The nanobody followed here covers a patch of Phascolarctobacterium carbonic anhydrase made of a lysine-rich helix, a neighboring strand and the charged end of the chain. The patch offers nonpolar side chains to pack against, charges to pair with and exposed backbone for hydrogen bonds.

Target sequence: MATLLQEILTNNHEFLANNKCTKEISKYPQKKFALLTCMDTRLVELINKALGIHRGDAKIIQNAGTSLIGEMGETVKSLLLTIYVFDIKEIFIVGHYDCGVALTSSKDILHNMRSRGVSEQQLKLIEKDFQVWLDPYTDPAKNVLTVIKKLKANPFIPNDIPIHGLIIDPHTGKLDLLADGYKET

Starting nanobody: QVQLQESGGGLVQAGGSLRLSCAASGRTSSIEQTGWFRKAPGKEREFVAAIELKDGTTYYADSVKGRFAFSRDNAKNTVYLQMNSLKPEDTAVYYCVADTIVIVRPPRASYYDYWGQGTQVTVSS

Here is the predicted structure of the unmutated complex.
């Protein structure tokens, strides 16, 4: 019985046998933008096609719910690197309809963690983090706008970087514009 | 922090006109968009109009297009909404709203961070 790891390694072997890739792709994104979007499985490949982007074009950050957690969390630090090290000129925040994070409460995840054996003492350590993040998150479009406002208020994000907000339909790939960052530069 | 103060509401007969004012104070340099929502009894808050403060672009709900128009006084940090050809169905509490980004599609009340206290507009038949 093949494990998932074995399947992946077999697929990689076939990929290398069928694909002669000798071209060097630059670490510097050709289209000079960073994308923050969701890790939703339905966005795999879809988001790239819907935005018309290919290997080498952009810096892509994917997380749960297209969220910023904390004032200087990992996502913000990743965006700072794209600006200061990788020369991006603009940022796109792309949420999606039917977002699973918008339907998940802190009680749901804590309950599931308990069912898998996480102790009550451990649950108390993380309870507030989930409450602050998940319980107010009900509208993915509102979240996109909130992320833009947080980034614009961040003193380390330059004022001349336009930040755009969009929302994608995970079934069709249709994009709706929520905020045009060029109107604020 | 931004504060918004509406004025100019009142009672008017159908076909009449009113001019609403929205004066902003506080950190007004951060405001990118100002607009109006209205709430009639038994109805949800409805988008009326918005103006982008940098370039003057305006947006109007279909129900008010051609009848309502923005103007502004940049020296006073005030926007005005001229409401002409008023109908009884325009009766509502009108709220000035503002935000630090330009919201393009389609504005929902929940998207705006700053709200005034509201001014009553009553249009009698």
């Amino acid at each position: 019985m093949a494990t998932l790891l074995q399947e992946i390694l077999t697929n990689n072997h076939e990929f290398l046998a069928n694909n002669k890739c000798t071209k060097e792709i630059s670490k510097y994104p050709q289209k000079k933008f960073a994308l923050l979007t969701c890790m939703d499985t339905r966005l795999v490949e879809l988001i790239n096609k819907a935005l018309g982007i290919h290997r080498g074009d952009a810096k892509i950050i994917q997380n749960a719910g297209t969220s910023l957690i904390g004032e200087m969390g990992e996502t913000v630090k990743s965006l700072l690197l794209t600006i200061y090290v990788f020369d991006i000129k603009e940022i796109f925040i792309v949420g999606h309809y039917d977002c699973g994070v918008a339907l998940t409460s802190s009680k749901d995840i804590l309950h599931n963690m308990r069912s898998r054996g996480v102790s009550e003492q451990q649950l108390k350590l993380i309870e507030k983090d989930f409450q602050v993040w998940l319980d107010p998150y009900t509208d993915p479009a509102k979240n996109v706008l909130t992320v833009i406002k947080k980034l614009k208020a961040n003193p380390f994000i330059p004022n001349d970087i336009p930040i755009h907000g969009l929302i994608i339909d995970p079934h069709t790939g249709k994009l709706d514009l929520l905020a045009d960052g060029y109107k604020e530069t | 922090q931004v504060q918004l103060q509406e004025s100019g509401g009142g009672l008017v007969q159908a076909g009449g006109s009113l001019r609403l004012s929205c004066a902003a104070s506080g950190r007004t340099s951060s405001i990118e968009q100002t607009g109006w929502f209205r709430k009639a009894p038994g109805k949800e808050r409805e988008f009326v109009a918005a103006i982008e403060l940098k370039d003057g672009t305006t947006y109007y709900a279909d129900s008010v297009k051609g009848r309502f128009a923005f103007s502004r006084d940049n020296a006073k940090n005030t926007v005005y909404l001229q409401m002409n050809s008023l109908k009884p169905e325009d009766t509502a509490v009108y709220y000035c709203v503002a935000d630090t980004i330009v919201i393009v599609r389609p504005p929902r009340a929940s998207y705006y961070d700053y709200w005034g206290q509201g001014t009553q507009v009553t249009v009698s038949s």

All structures and outcomes here are computed predictions, and binding has not been measured. Numbering runs sequentially along each chain, not by an antibody scheme, and every residue mentioned from 139 upward belongs to the target. Each variant is built on, and compared with, the best design so far, called the baseline.

What does D55Q+Y111M do to the starting nanobody? D55 in CDR2 only grazes target K183, while Y111 in CDR3 rests against K142 and L145 and hydrogen-bonds through its backbone to K149. The pair is expected to hurt. Q55 stays peripheral, and M111 keeps only the L145 contact, which suggests that methionine covers the helix less well than the broad ring.

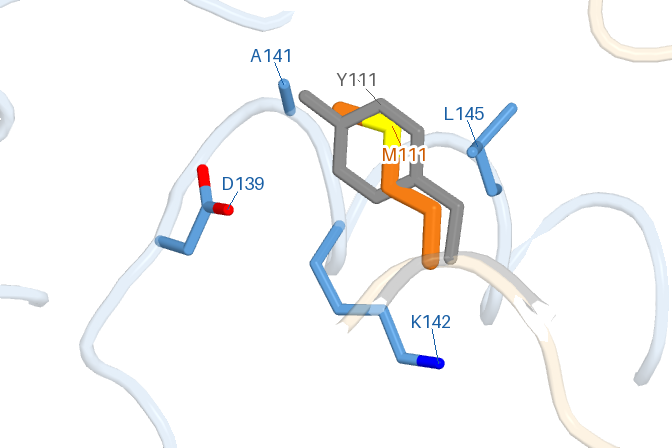
Y111M is shown with target D139, A141, K142 and L145, with the old side chain gray, the new one orange and target residues blue. Only one of the repeated predictions is pictured each time, with dashes for its possible hydrogen bonds; only those that persist from model to model count as bonds in the text.

How does I101H+V102M fare in CDR3? I101 lies against target L145, K149, K152 and E184, and V102 touches K183 while its backbone bonds to E184. The variant ranks far worse and cannot be placed reliably on the target. A polar ring and a longer chain may fit poorly where compact, branched residues sit, though either mutation could be responsible.

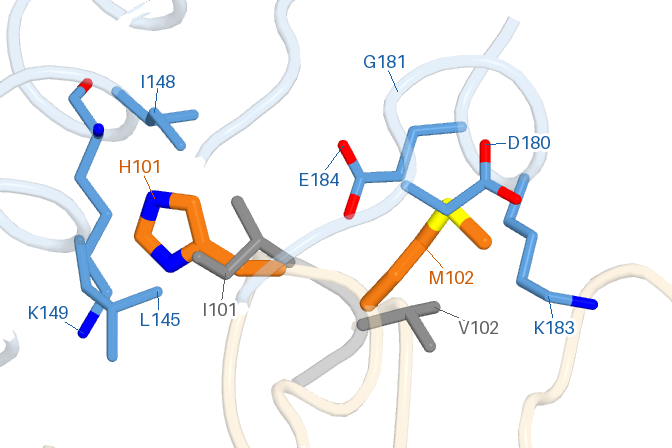
I101H+V102M is overlaid on the earlier pose, with target L145, I148, K149, D180, G181, K183 and E184.

What happens with E32A, which shortens a CDR1 glutamate lying against target E184? It is predicted to be neutral and is not kept. A32 only brushes E184, and binder K54 loses its hydrogen bond to that residue's backbone. Relief of repulsion between the glutamates may offset the lost contact.

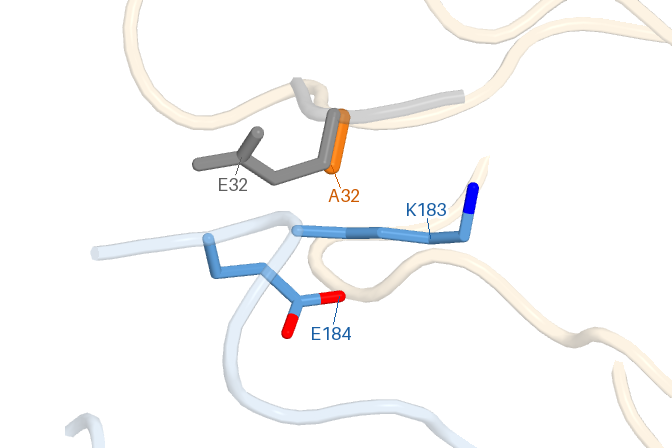
E32A is shown beside target K183 and E184.

Does E52V+I103N help or hurt? E52 in CDR2 lies against target K183 and forms a salt bridge with it, while I103 in CDR3 touches L145. The pair is predicted to be strongly deleterious, and no dependable binding arrangement emerges. Valine cannot pair with a charge and asparagine is a polar neighbor for leucine, so both are plausible causes.

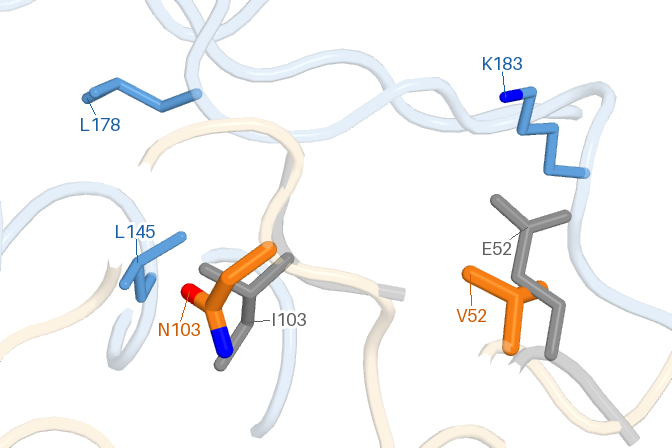
E52V+I103N is shown with target L145, L178 and K183.

What follows from V104N, at a CDR3 position whose backbone hydrogen-bonds to the backbone of target L178? The variant ranks better and becomes the baseline. N104 keeps that bond, adds one to the L177 backbone and fits against L177 and L178. This closer hold on the strand appears to outweigh looser contact between binder I103 and target L145, and the loss of binder R108's salt bridge to D139.

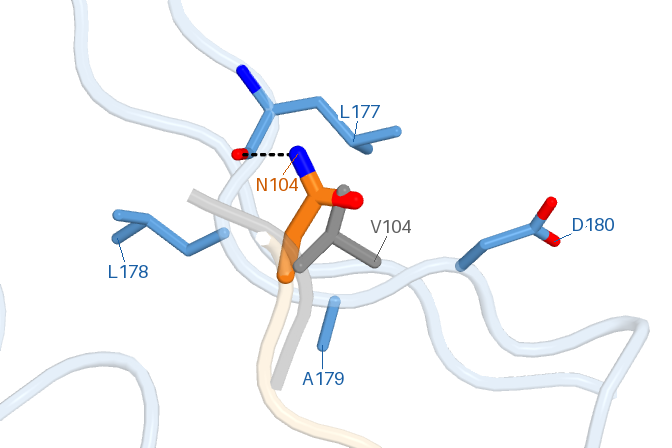
V104N is shown with target L177, L178, A179 and D180.

How does the baseline respond to I103N+S110A in CDR3? I103 now only skims target L145 and L178, and the S110 backbone bonds to K142. The pair is expected to hurt greatly, leaving the nanobody's placement uncertain. Alanine can still make a backbone bond, so these contacts do not explain the result; I103 may help shape the loop.

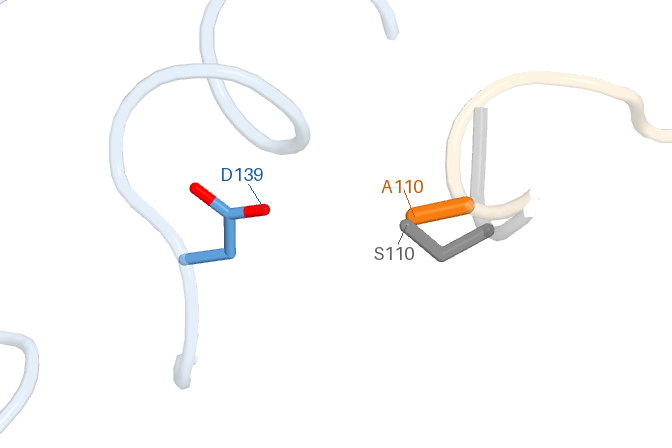
S110A is overlaid on the earlier pose, near target D139.

What is the effect of T100V+Y112G, also in CDR3? T100 has only glancing contact with target K149 and K152, as does Y112 with K142. The variant ranks far worse, with no trustworthy model of the complex. Such light contacts offer little explanation, but replacing an aromatic residue with flexible glycine could unsettle the loop.

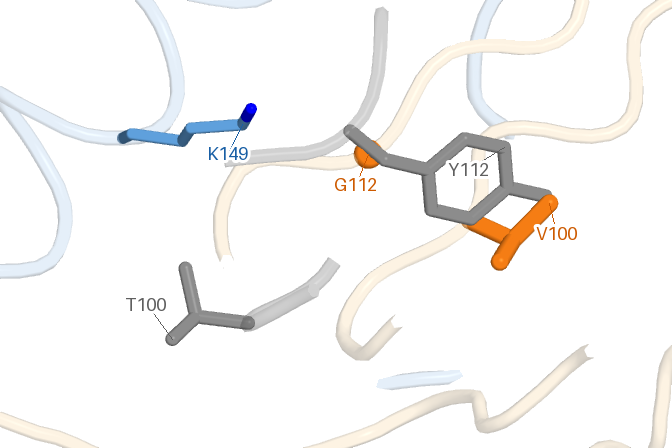
T100V+Y112G is overlaid on the earlier pose, beside target K149.

Where does D99F+Y112H rank? In CDR3, D99 forms a salt bridge with target K149, and Y112 just reaches K142. The variant ranks far worse, and its position on the target is unresolved. Phenylalanine takes a negative partner away from K149, a likely cost, although the histidine may contribute too.

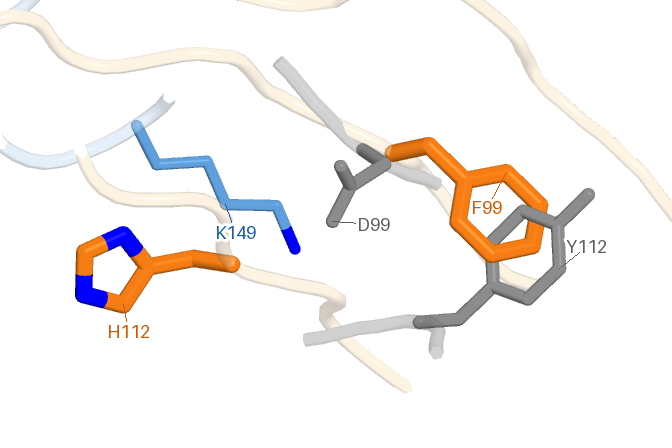
D99F+Y112H is superimposed on the earlier pose, with target K149.

What comes of E32I+I101L? Binder E32 touches target E184, while I101 nestles among L145, I148, K149, K152 and E184. The pair is predicted to be strongly deleterious. I32 still touches E184, but L101 keeps only the helix contacts. Binder K54 shifts its hydrogen bond from the E184 backbone to that of T185, and I103 regains its packing with L145. Isoleucine's branching at 101 may help span the helix and the chain end, but its effect cannot be separated from that of E32I.

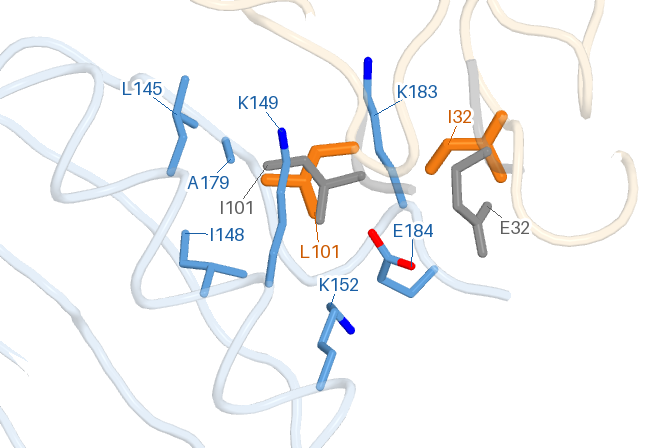
E32I+I101L is shown with target L145, I148, K149, K152, A179, K183 and E184.

How does Y59G+I103G compare with the baseline? Y59 in CDR2 hydrogen-bonds to target K183, and I103 lightly touches L145 and L178. The mutations are expected to hurt badly. The nanobody sits differently on the target, and neither glycine holds a lasting contact. The lost bond and a more flexible backbone could both play a part.

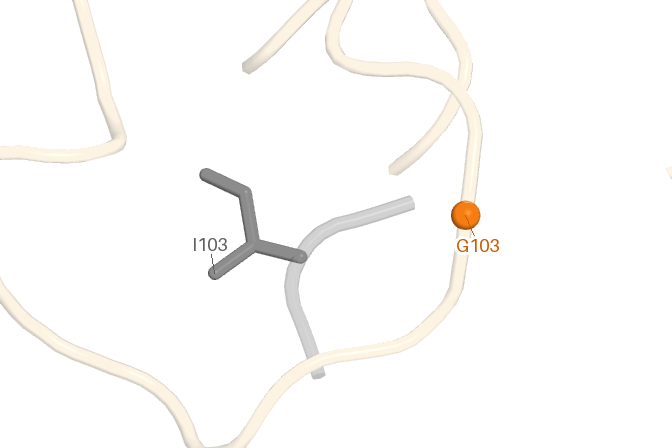
I103G is shown with the old binder laid onto the new pose and no target residue near enough to draw.

What does E52L+D113F bring? Binder E52 pairs with target K183, and D113 in CDR3 forms salt bridges with K142 and K149 while lying against the latter. The variant ranks far worse and yields no reliable docked arrangement. Both mutations put a nonpolar group where an acid meets lysine, so lost charge pairing is a reasonable inference.

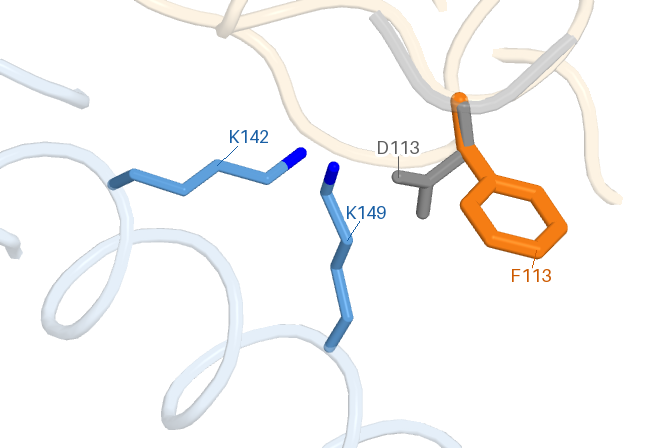
D113F is overlaid on the earlier pose, with target K142 and K149.

And what of I101L+N104R? Binder I101 spans the target helix and E184, while N104 lies along L177 and L178 and bonds to their backbone. This pair is predicted to be strongly deleterious, with no clear placement of the nanobody. Arginine may be too long for the site by the strand. I101L is also suspect, since it appears in an earlier variant that ranks far worse, though never alone.

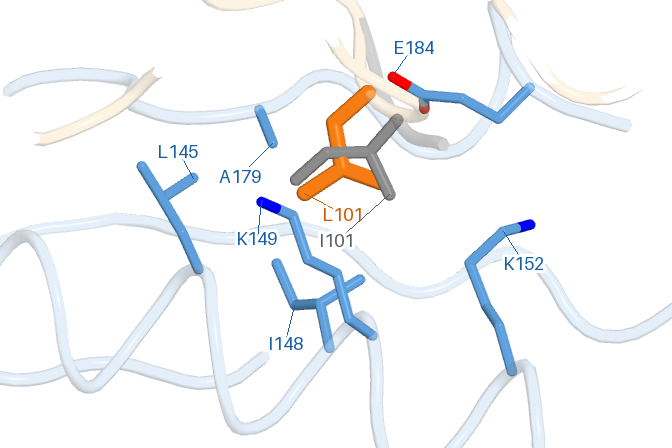
I101L is shown among target L145, I148, K149, K152, A179 and E184.

Which way does S110E+D113N move the design? The backbone of binder S110 bonds to target K142, and D113 pairs with K142 and K149. The variant ranks worse. E110 loses the backbone bond and brings a negative charge near target D139, while N113 touches and hydrogen-bonds to K149 but forms no salt bridge. The acid seems to have moved from a site that attracts it to one that repels it.

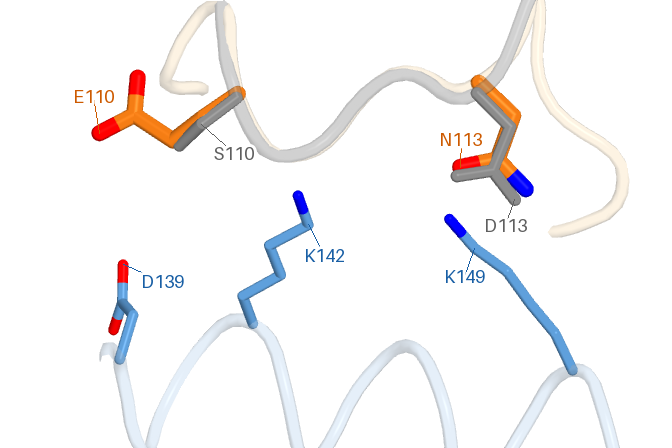
S110E+D113N is shown with target D139, K142 and K149.

How does K54R+R105A turn out? K54 in CDR2 hydrogen-bonds to the backbone of target E184, and R105 in CDR3 has no persistent target contact in this baseline. The pair is predicted to be beneficial and joins V104N in the baseline. R54 keeps the bond and also packs against E184, and binder R108 regains its salt bridge with D139. Arginine's broader end may suit position 54, and removing an unpaired charge at 105 may let CDR3 settle, but neither effect is isolated.

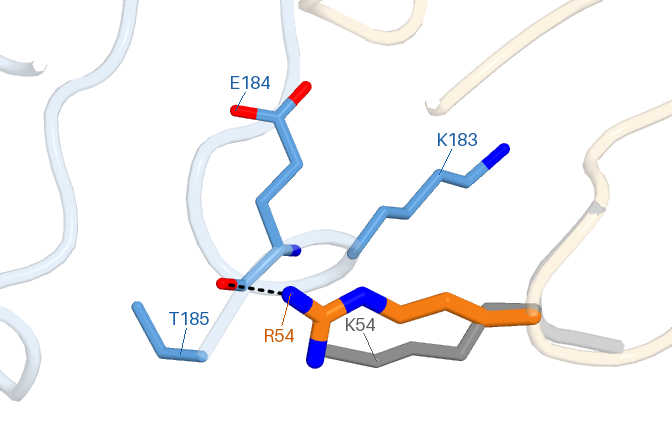
K54R is shown with target K183, E184 and T185.

What results from Y59R+N104V, which restores the original residue at 104? Binder Y59 bonds to target K183, and N104 holds L177 and L178 through packing and hydrogen bonds. The variant ranks better and is carried forward. R59 has no stable target contact. V104 gives up the L177 bond but keeps the one to L178, and packs against L177, L178, A179 and K183. Binder A105 now touches L178 and pairs with its backbone. Since asparagine ranks above valine in the starting design, the preference at 104 may depend on neighbors such as A105, or the gain may come indirectly from Y59R.

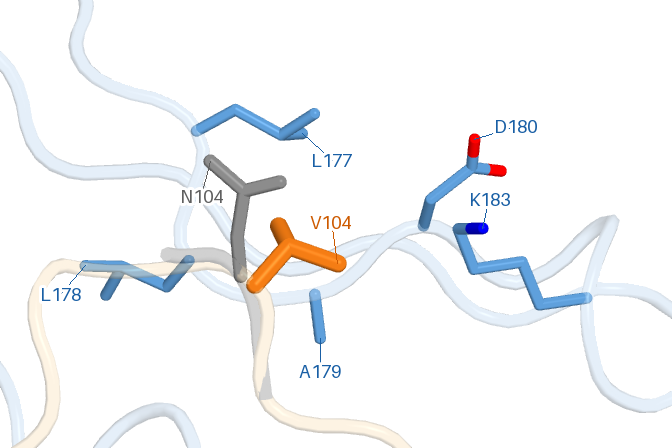
N104V is shown with target L177, L178, A179, D180 and K183.

What changes with R54Y+A105I? Binder R54 lies against target E184 and bonds to its backbone, and A105 does likewise with L178. The pair is expected to hurt greatly and is not kept. Y54 touches K183, E184 and T185, and I105 touches L178, but neither retains its hydrogen bond. Binder I101 loses its packing with E184, V102 its bond to E184, and V104 its contact with A179, although E32 gains a bond to the T185 backbone. The bulkier shapes probably disturb the close fit along the strand and chain end.

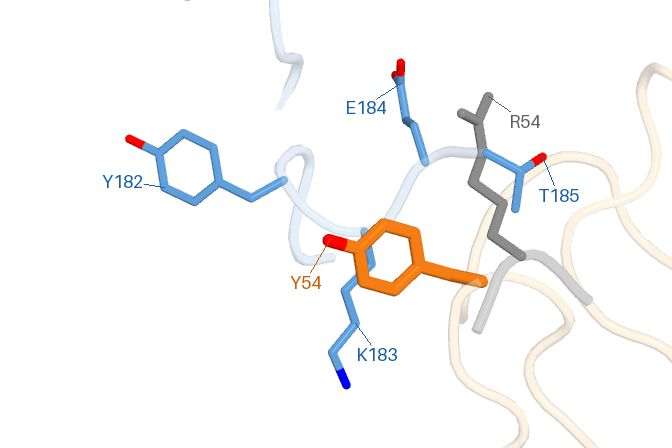
R54Y is shown with target Y182, K183, E184 and T185.

The best design overall is K54R+Y59R+R105A, with valine back at 104. It ranks far better than the start, and its interface is predicted with confidence.

Final nanobody: QVQLQESGGGLVQAGGSLRLSCAASGRTSSIEQTGWFRKAPGKEREFVAAIELRDGTTRYADSVKGRFAFSRDNAKNTVYLQMNSLKPEDTAVYYCVADTIVIVAPPRASYYDYWGQGTQVTVSS

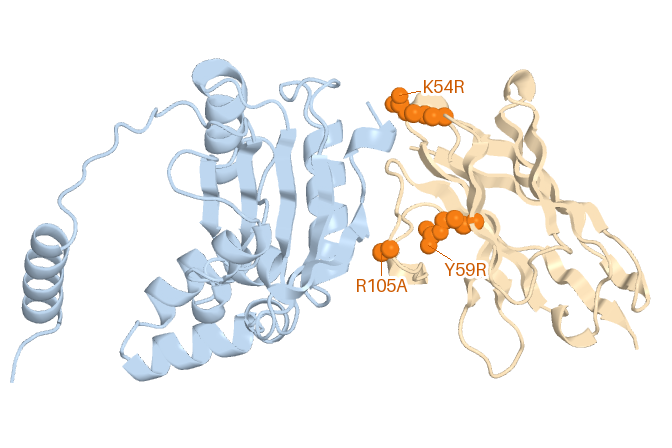
The whole final complex is shown with the target pale blue, the binder pale orange and side chains that differ from the start as orange spheres.

Against this target, the predictions favor a CDR3 with a compact nonpolar center. Binder I101 spans the target helix and E184, V102 holds K183 and E184, and I103 and aromatic Y111 cover L145. Small residues at 104 and 105, valine and alanine in the best design, pair their backbone with target L178. Asparagine at 104 is favored in the starting context.

Around that center, the predictions favor complementary charges: binder acids D99 and D113 for target K149, E52 for K183, and basic R108 for D139. Binder E32 pairs with K152 in the final model, although alanine there is neutral in the starting design. Position 54 appears to suit a long hydrogen-bond donor that reaches the E184 backbone, while the contacts reveal no role for R59.

The changes to avoid are removing the acids that face the target lysines at binder 52, 99 and 113, adding an acid near target D139, replacing the branched residues at 101 to 103, crowding 104 or 105, and putting glycine in place of large loop residues. These cautions all come from paired mutations, so they apply more firmly to the combinations than to any single change.